Student: The target is an acyl-CoA synthetase from Paraglaciecola, possibly just one domain of it.

Its sequence is: MTEFVHHAEILAVDKQQNSLDLQLLVPENLYYFQGHFPAAPVLPGVVLTHWVFEYITQYFGKSALEFQGLSALKFQIIIRPGYLLNLKLTQVNETKYSFSFSSAHGQHASGKVLFE

The starting minibinder, 71 residues long, is: GTAGADYAINAVEATPYAQEIEFIFIVEDPREGERIRRRVLRRAKEKGWKAKVTLYRKDGELRLRVVIRRQ

The predicted pose of the binder on its target:
């Protein structure tokens, strides 16, 4: 029986007033690897943006209704099952957050999330 | 191949809240870079998007910068 999960496993949390650092394990049974290249599983970049949005609402108290958009998105090294990611999320000001994902493999993704 | 091109195009299509997305690929040689470039430009044009593709060297690596912008 194969069960799939929809989120990375949070291994460590360091929350400061204007920043959040997460250590994340990308599980082998992550749902989003389904259909994303049978011979070489790839985590779609849009999934990272969804996770970041959820972390912002959870840890900084922003409302989904305040969401305005994404900017400065950059995707680099592909994320694969089993990777250990470091997510650095910073509140730049009242309406703007910046994020970056990295690992022992290098830089994976970065961008900004904008609210009202 | 063209897997890098499809990855980029699919990412932009799946992310409607972003007007512009940048991708950095490491390519083995200039011919791989040109294959990706041609496919990115063609598929972006089919979608009505603008794309800029630049081949360059950094840190001893041959890299392809792909920027795709919705209209």
């Amino acid at each position: 029986m194969t069960e799939f999960v929809h989120h990375a496993e949070i291994l460590a949390v360091d929350k400061q007033q204007n920043s959040l650092d997460l250590q994340l394990l990308v599980p082998e049974n992550l749902y989003y690897f389904q259909g994303h290249f049978p011979a070489a599983p790839v985590l779609p970049g849009v999934v990272l943006t969804h996770w970041v949005f959820e972390y912002i609402t959870q840890y900084f108290g922003k409302s989904a209704l305040e969401f305005q958009g994404l900017s400065a998105l950059k995707f680099q090294i592909i994320i694969r099952p089993g990777y250990l990611l470091n997510l650095k999320l910073t509140q730049v000001n009242e309406t703007k957050y910046s994020f970056s994902f990295s690992s022992a493999h290098g830089q994976h993704a970065s961008g900004k999330v904008l609210f009202e | 191949g063209t897997a890098g091109a499809d990855y980029a195009i699919n990412a932009v299509e799946a992310t409607p809240y972003a007007q512009e997305i940048e991708f950095i690929f490491i390519v083995e040689d200039p011919r791989e870079g040109e294959r990706i470039r041609r496919r990115v430009l063609r598929r972006a044009k089919e979608k009505g998007w603008k794309a800029k593709v630049t081949l360059y060297r950094k840190d001893g690596e041959l890299r392809l910068r792909v920027v795709i912008r919705r209209q």

Where do they meet?

Tutor: At a largely hydrophobic site. The binder's first helix lies against target V42 and V46, the following loop meets target F67 and L70, and its first strand pairs with the target backbone at L73 and F75. All structures and binding outcomes here are computed, with no experimental measurement behind them.

Student: Each step alters the binder's template, the best design so far. Might the I68V variant be expected to bind more poorly?

Tutor: No; binding should be similar. Neither side chain makes lasting target contact from this spot in the third strand. The template keeps I68.

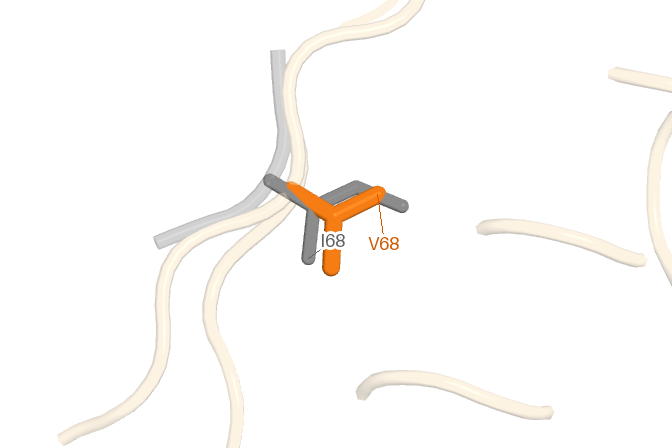
Binder I68V, with no target residue near enough to draw; close-ups show old side chains in gray, new ones in orange and target residues in blue. Here and below, any dashes link polar atoms that lie close in one sampled model; the text counts only contacts that most of the models share.

Student: Does A11E cost us anything in binding?

Tutor: No, it gains predicted binding and enters the template. Alanine, in the first helix, makes no stable contact. Glutamate rests against target P44 and hydrogen-bonds to the backbone of G45 and V46. These begin a target helix, where free amide groups probably welcome a carboxylate.

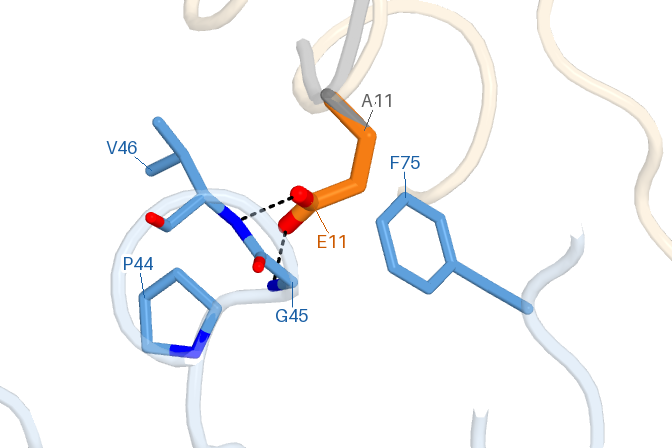
Binder A11E with target P44, G45, V46 and F75.

Student: Does binding survive I24L intact?

Tutor: Yes, intact, by prediction. Leucine keeps the strand's backbone bond to target F75 and its contact with Q76. It leaves target K74, which forms a salt bridge with binder E22. With no net gain, I24 stays.

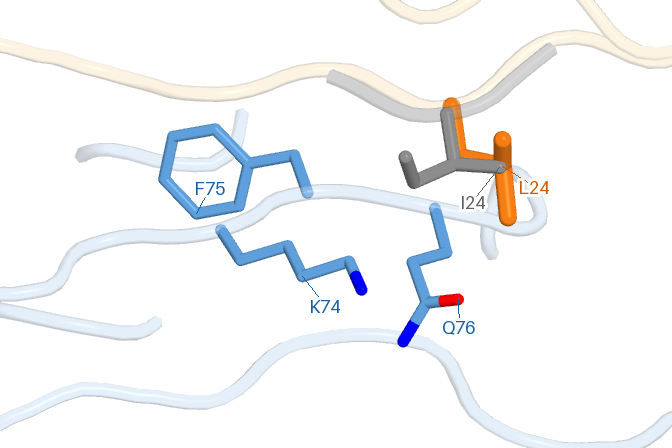
Binder I24L with target K74, F75 and Q76.

Student: Is Y17N with E22V an improvement over the template?

Tutor: No, it's a predicted step backward, and both are dropped. Asparagine still meets target F67 and L70, and valine keeps the backbone pairing and the contact with target K74. Losing a negative charge beside that lysine may matter, but this step cannot separate the substitutions.

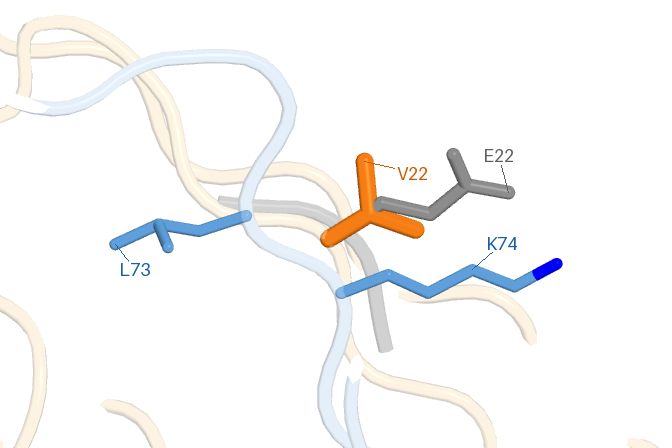
Binder E22V with target L73 and K74.

Student: If the variant with N10R and E22R were made, would it lose grip on the target?

Tutor: Yes, its modelled grip loosens greatly, so neither is kept. R10 reaches from the helix to hydrogen-bond with target H36, where asparagine had no lasting contact. R22 preserves the strand contacts but puts positive charge beside target K74. Repulsion is plausible, though R10 could also contribute.

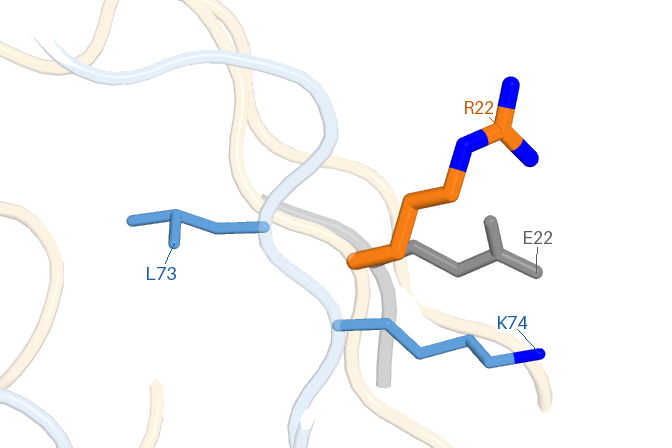
Binder E22R with target L73 and K74.

Student: Might Y17N alone be expected to bind more poorly?

Tutor: No; binding should be similar, and Y17 stays. This loop position still touches target F67 and bonds to L70 through its backbone, so the ring seems dispensable. That points to E22V as the likelier cause of the earlier pair's loss.

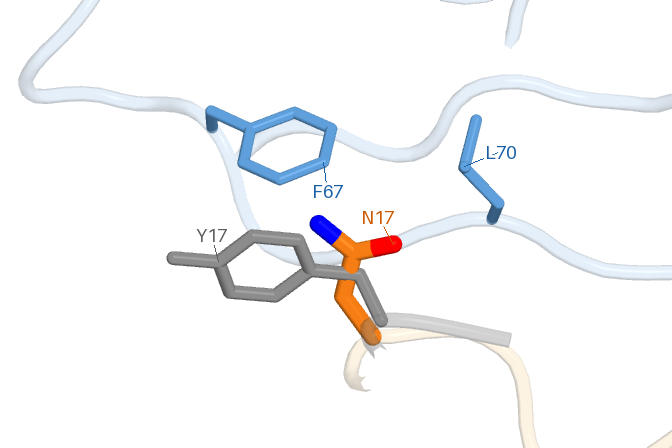
Binder Y17N with target F67 and L70.

Student: Does A14K cost us anything?

Tutor: No cost is predicted; binding holds. Lysine lies against target V46 as alanine does, and binder Y7 gains a hydrogen bond to the target's G45 backbone. This helix position apparently has room for a longer side chain without rewarding it. The template keeps A14.

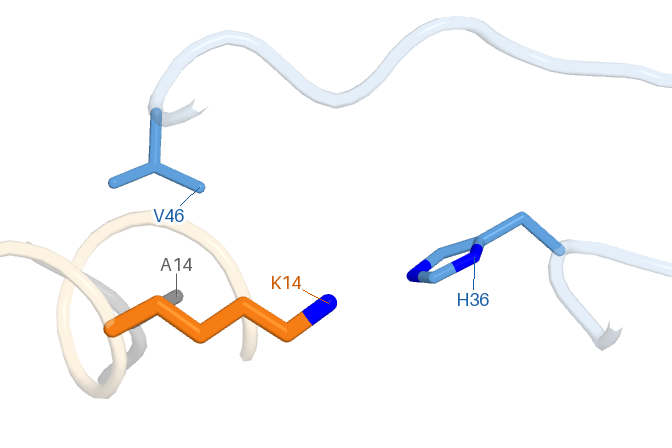
Binder A14K with target H36 and V46.

Student: Does binding survive A3M with Y17R intact?

Tutor: Yes, and it is predicted to improve, so both join the template. Methionine extends from the helix to target F37, A40 and V42, a nonpolar patch that alanine doesn't engage. Arginine keeps tyrosine's contacts and adds a hydrogen bond to the backbone of target Q68. Either or both could explain the gain.

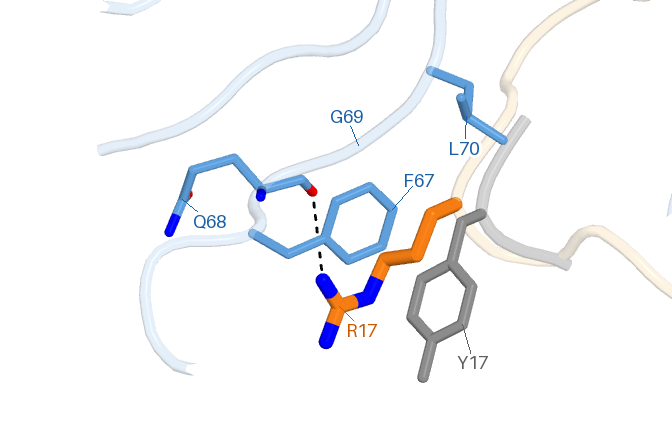
Binder Y17R with target F67, Q68, G69 and L70.

Student: Is M3F with Y7A an improvement over the template?

Tutor: No, the prediction is a step backward, and the pair is discarded. Phenylalanine retains target F37 and V42 but loses A40. One helical turn along, alanine gives up tyrosine's contact with target V42. Thinner cover over that patch may be responsible.

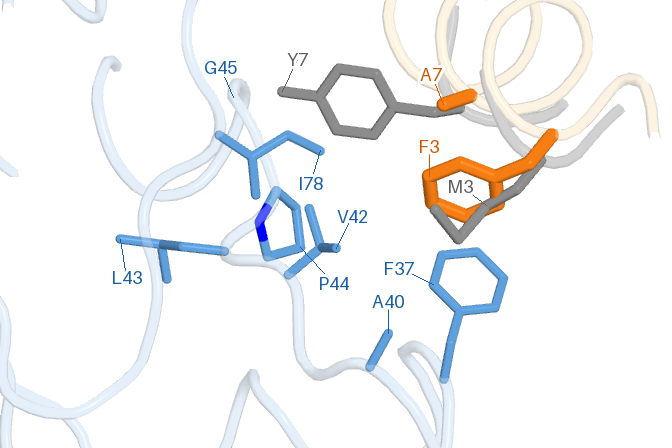
Binder M3F and Y7A with target F37, A40, V42, P44 and I78.

Student: If the I24T variant were made, would it lose grip?

Tutor: No, its computed grip stays the same. Like leucine, threonine loses target K74 but retains Q76 and the backbone bond to F75, so a large hydrophobic group seems unnecessary here. The template is unchanged.

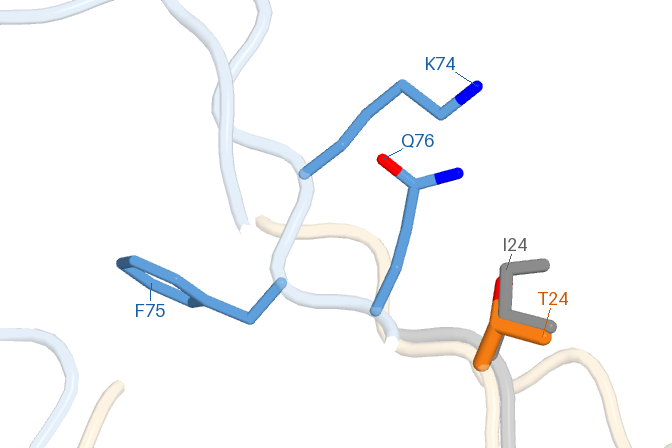
Binder I24T with target K74, F75 and Q76.

Student: Might I21P be expected to bind more poorly?

Tutor: Yes, far poorer binding is expected, and I21 stays. Isoleucine sits against target L73 and F75, while proline reaches only L73. Binder R17 also loses its bond to target Q68, although binder D6 picks up target F37. Proline lacks an amide hydrogen and restricts the backbone, so it probably disturbs the pairing strand too.

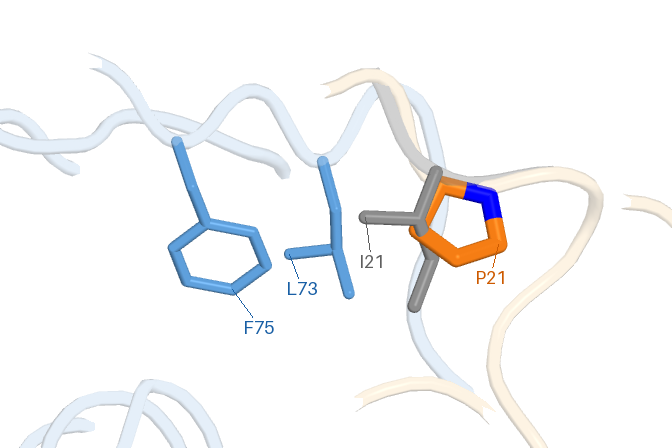
Binder I21P with target L73 and F75.

Student: Does E11F cost us anything?

Tutor: Yes, a great deal of predicted binding, so E11 remains. The ring touches target G45, V46, T49, L73 and F75, but glutamate's hydrogen bonds vanish and binder A14 loses target V46. Binder Y7 and R17 find new backbone bonds, yet nothing seems to compensate for leaving the start of the target helix without its carboxylate.

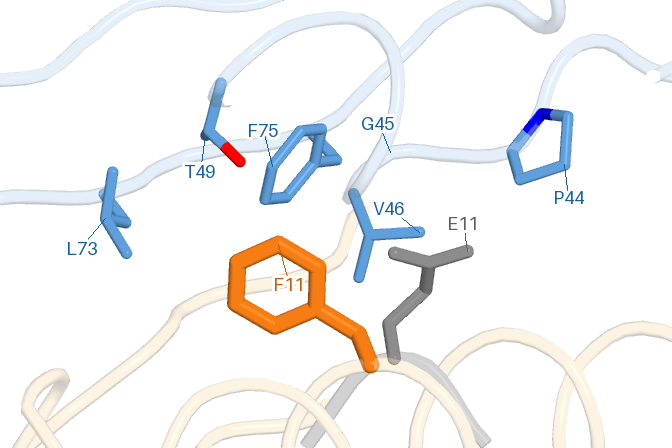
Binder E11F with target P44, G45, V46, T49, L73 and F75.

Student: Does binding survive M3F alone intact?

Tutor: Yes, it is modelled as intact, though without a gain, so M3 stays. Phenylalanine trades target A40 for I78 and keeps F37 and V42. Either hydrophobic side chain appears to serve, which implicates Y7A in the earlier loss.

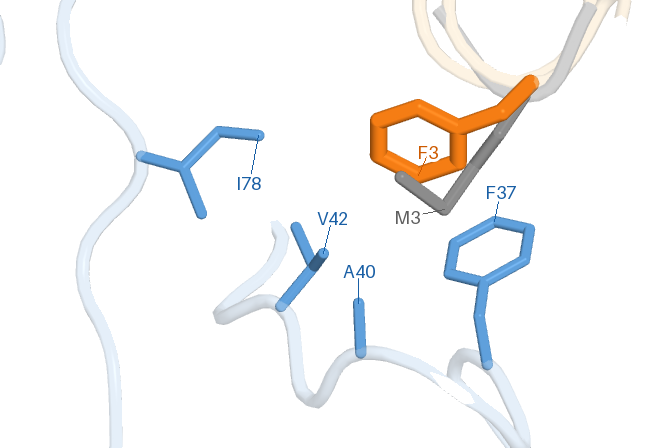
Binder M3F with target F37, A40, V42 and I78.

Student: Is T15H with I24E an improvement over the template?

Tutor: Yes, a predicted improvement, and both are carried forward. Threonine only grazes target V46, L70 and L73 from the loop. Histidine nestles against them, reaches F75 and hydrogen-bonds to T49, suiting a hydrophobic hollow with a polar partner. E24 keeps the backbone bond to target F75 and adds a hydrogen bond to Q76. Binder E22 forms a salt bridge with target K74, and binder R17 shifts its bond from target Q68 to F67. Neither substitution is tested alone, so the credit stays undivided.

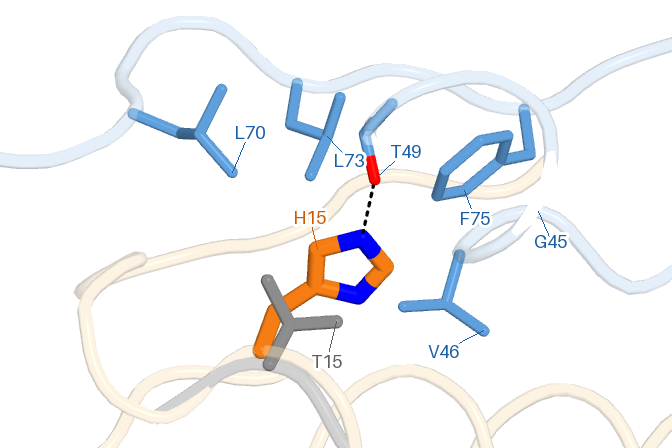
Binder T15H with target V46, T49, L70, L73 and F75.

Student: If the E11K variant were made, would it lose grip?

Tutor: Yes, its predicted grip loosens drastically, and E11 is retained. No reliable bound arrangement emerges, so lysine's contacts can't be described. Presumably a positive group is unwelcome at the backbone amides of target G45 and V46, where glutamate accepts hydrogen bonds.

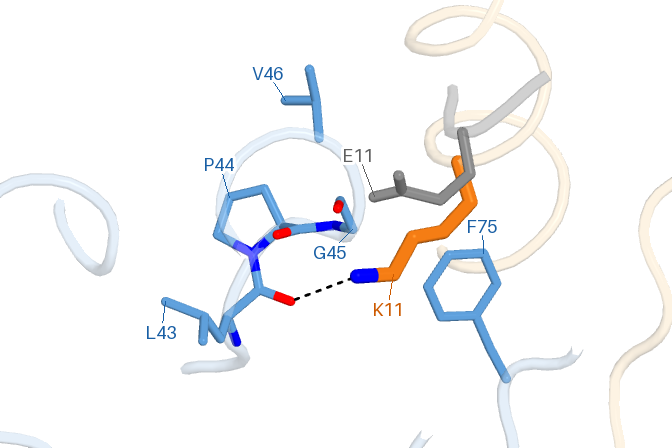
Binder E11K with target L43, P44, G45, V46 and F75.

Student: Might E20K be expected to bind more poorly?

Tutor: Yes, poorer binding is expected, so E20 stays. Both side chains merely brush target L73 from the first strand, and the contacts don't explain the loss.

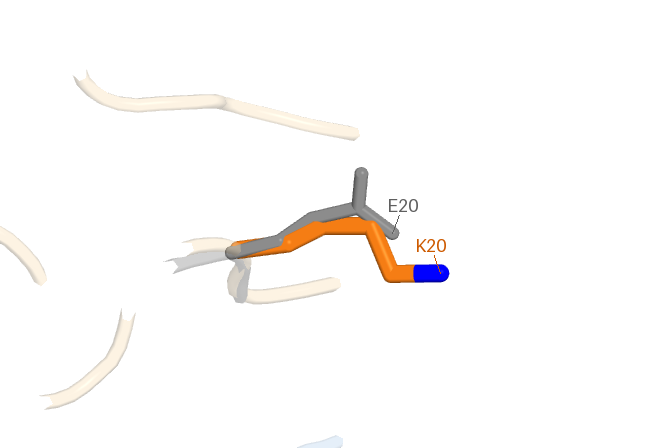
Binder E20K, with no target residue near enough to draw.

Student: Which design is best overall?

Tutor: The one carrying A3M, A11E, T15H, Y17R and I24E. It is predicted to bind far better than the start, with a confidently modelled interface.

Its sequence is: GTMGADYAINEVEAHPRAQEIEFEFIVEDPREGERIRRRVLRRAKEKGWKAKVTLYRKDGELRLRVVIRRQ

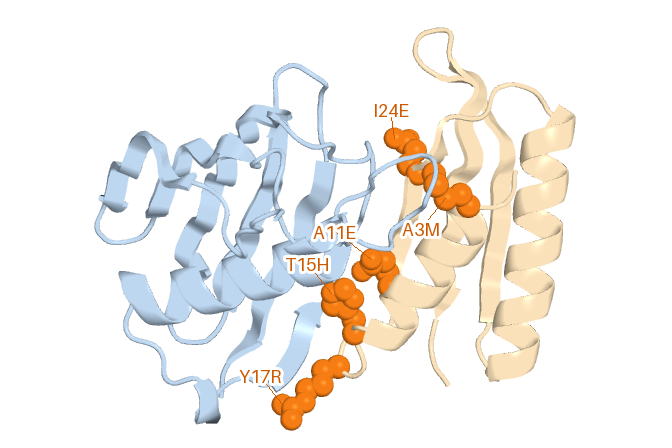
The final complex, with the target pale blue, the binder pale orange and side chains that differ from the start as orange spheres.

Student: What does this target want from a binder?

Tutor: The predictions most clearly favor glutamate at binder position 11, bonding to the backbone of target G45 and V46. They also favor hydrophobic cover over target F37 and V42, from methionine or phenylalanine at 3 and tyrosine at 7. In the loop, H15 beside target T49 and R17 beside target F67 belong to the best design, though each arrives with another substitution.

Along the strand, the predictions favor intact backbone pairing, with binder I21 and F23 against target F75 and glutamate at 22 beside target K74. Position 24 tolerates several side chains, with glutamate able to bond to target Q76, and position 14 accepts alanine or lysine. They argue against phenylalanine or lysine at 11, proline at 21 and lysine at 20, and probably against trimming Y7 to alanine or removing the negative charge at 22.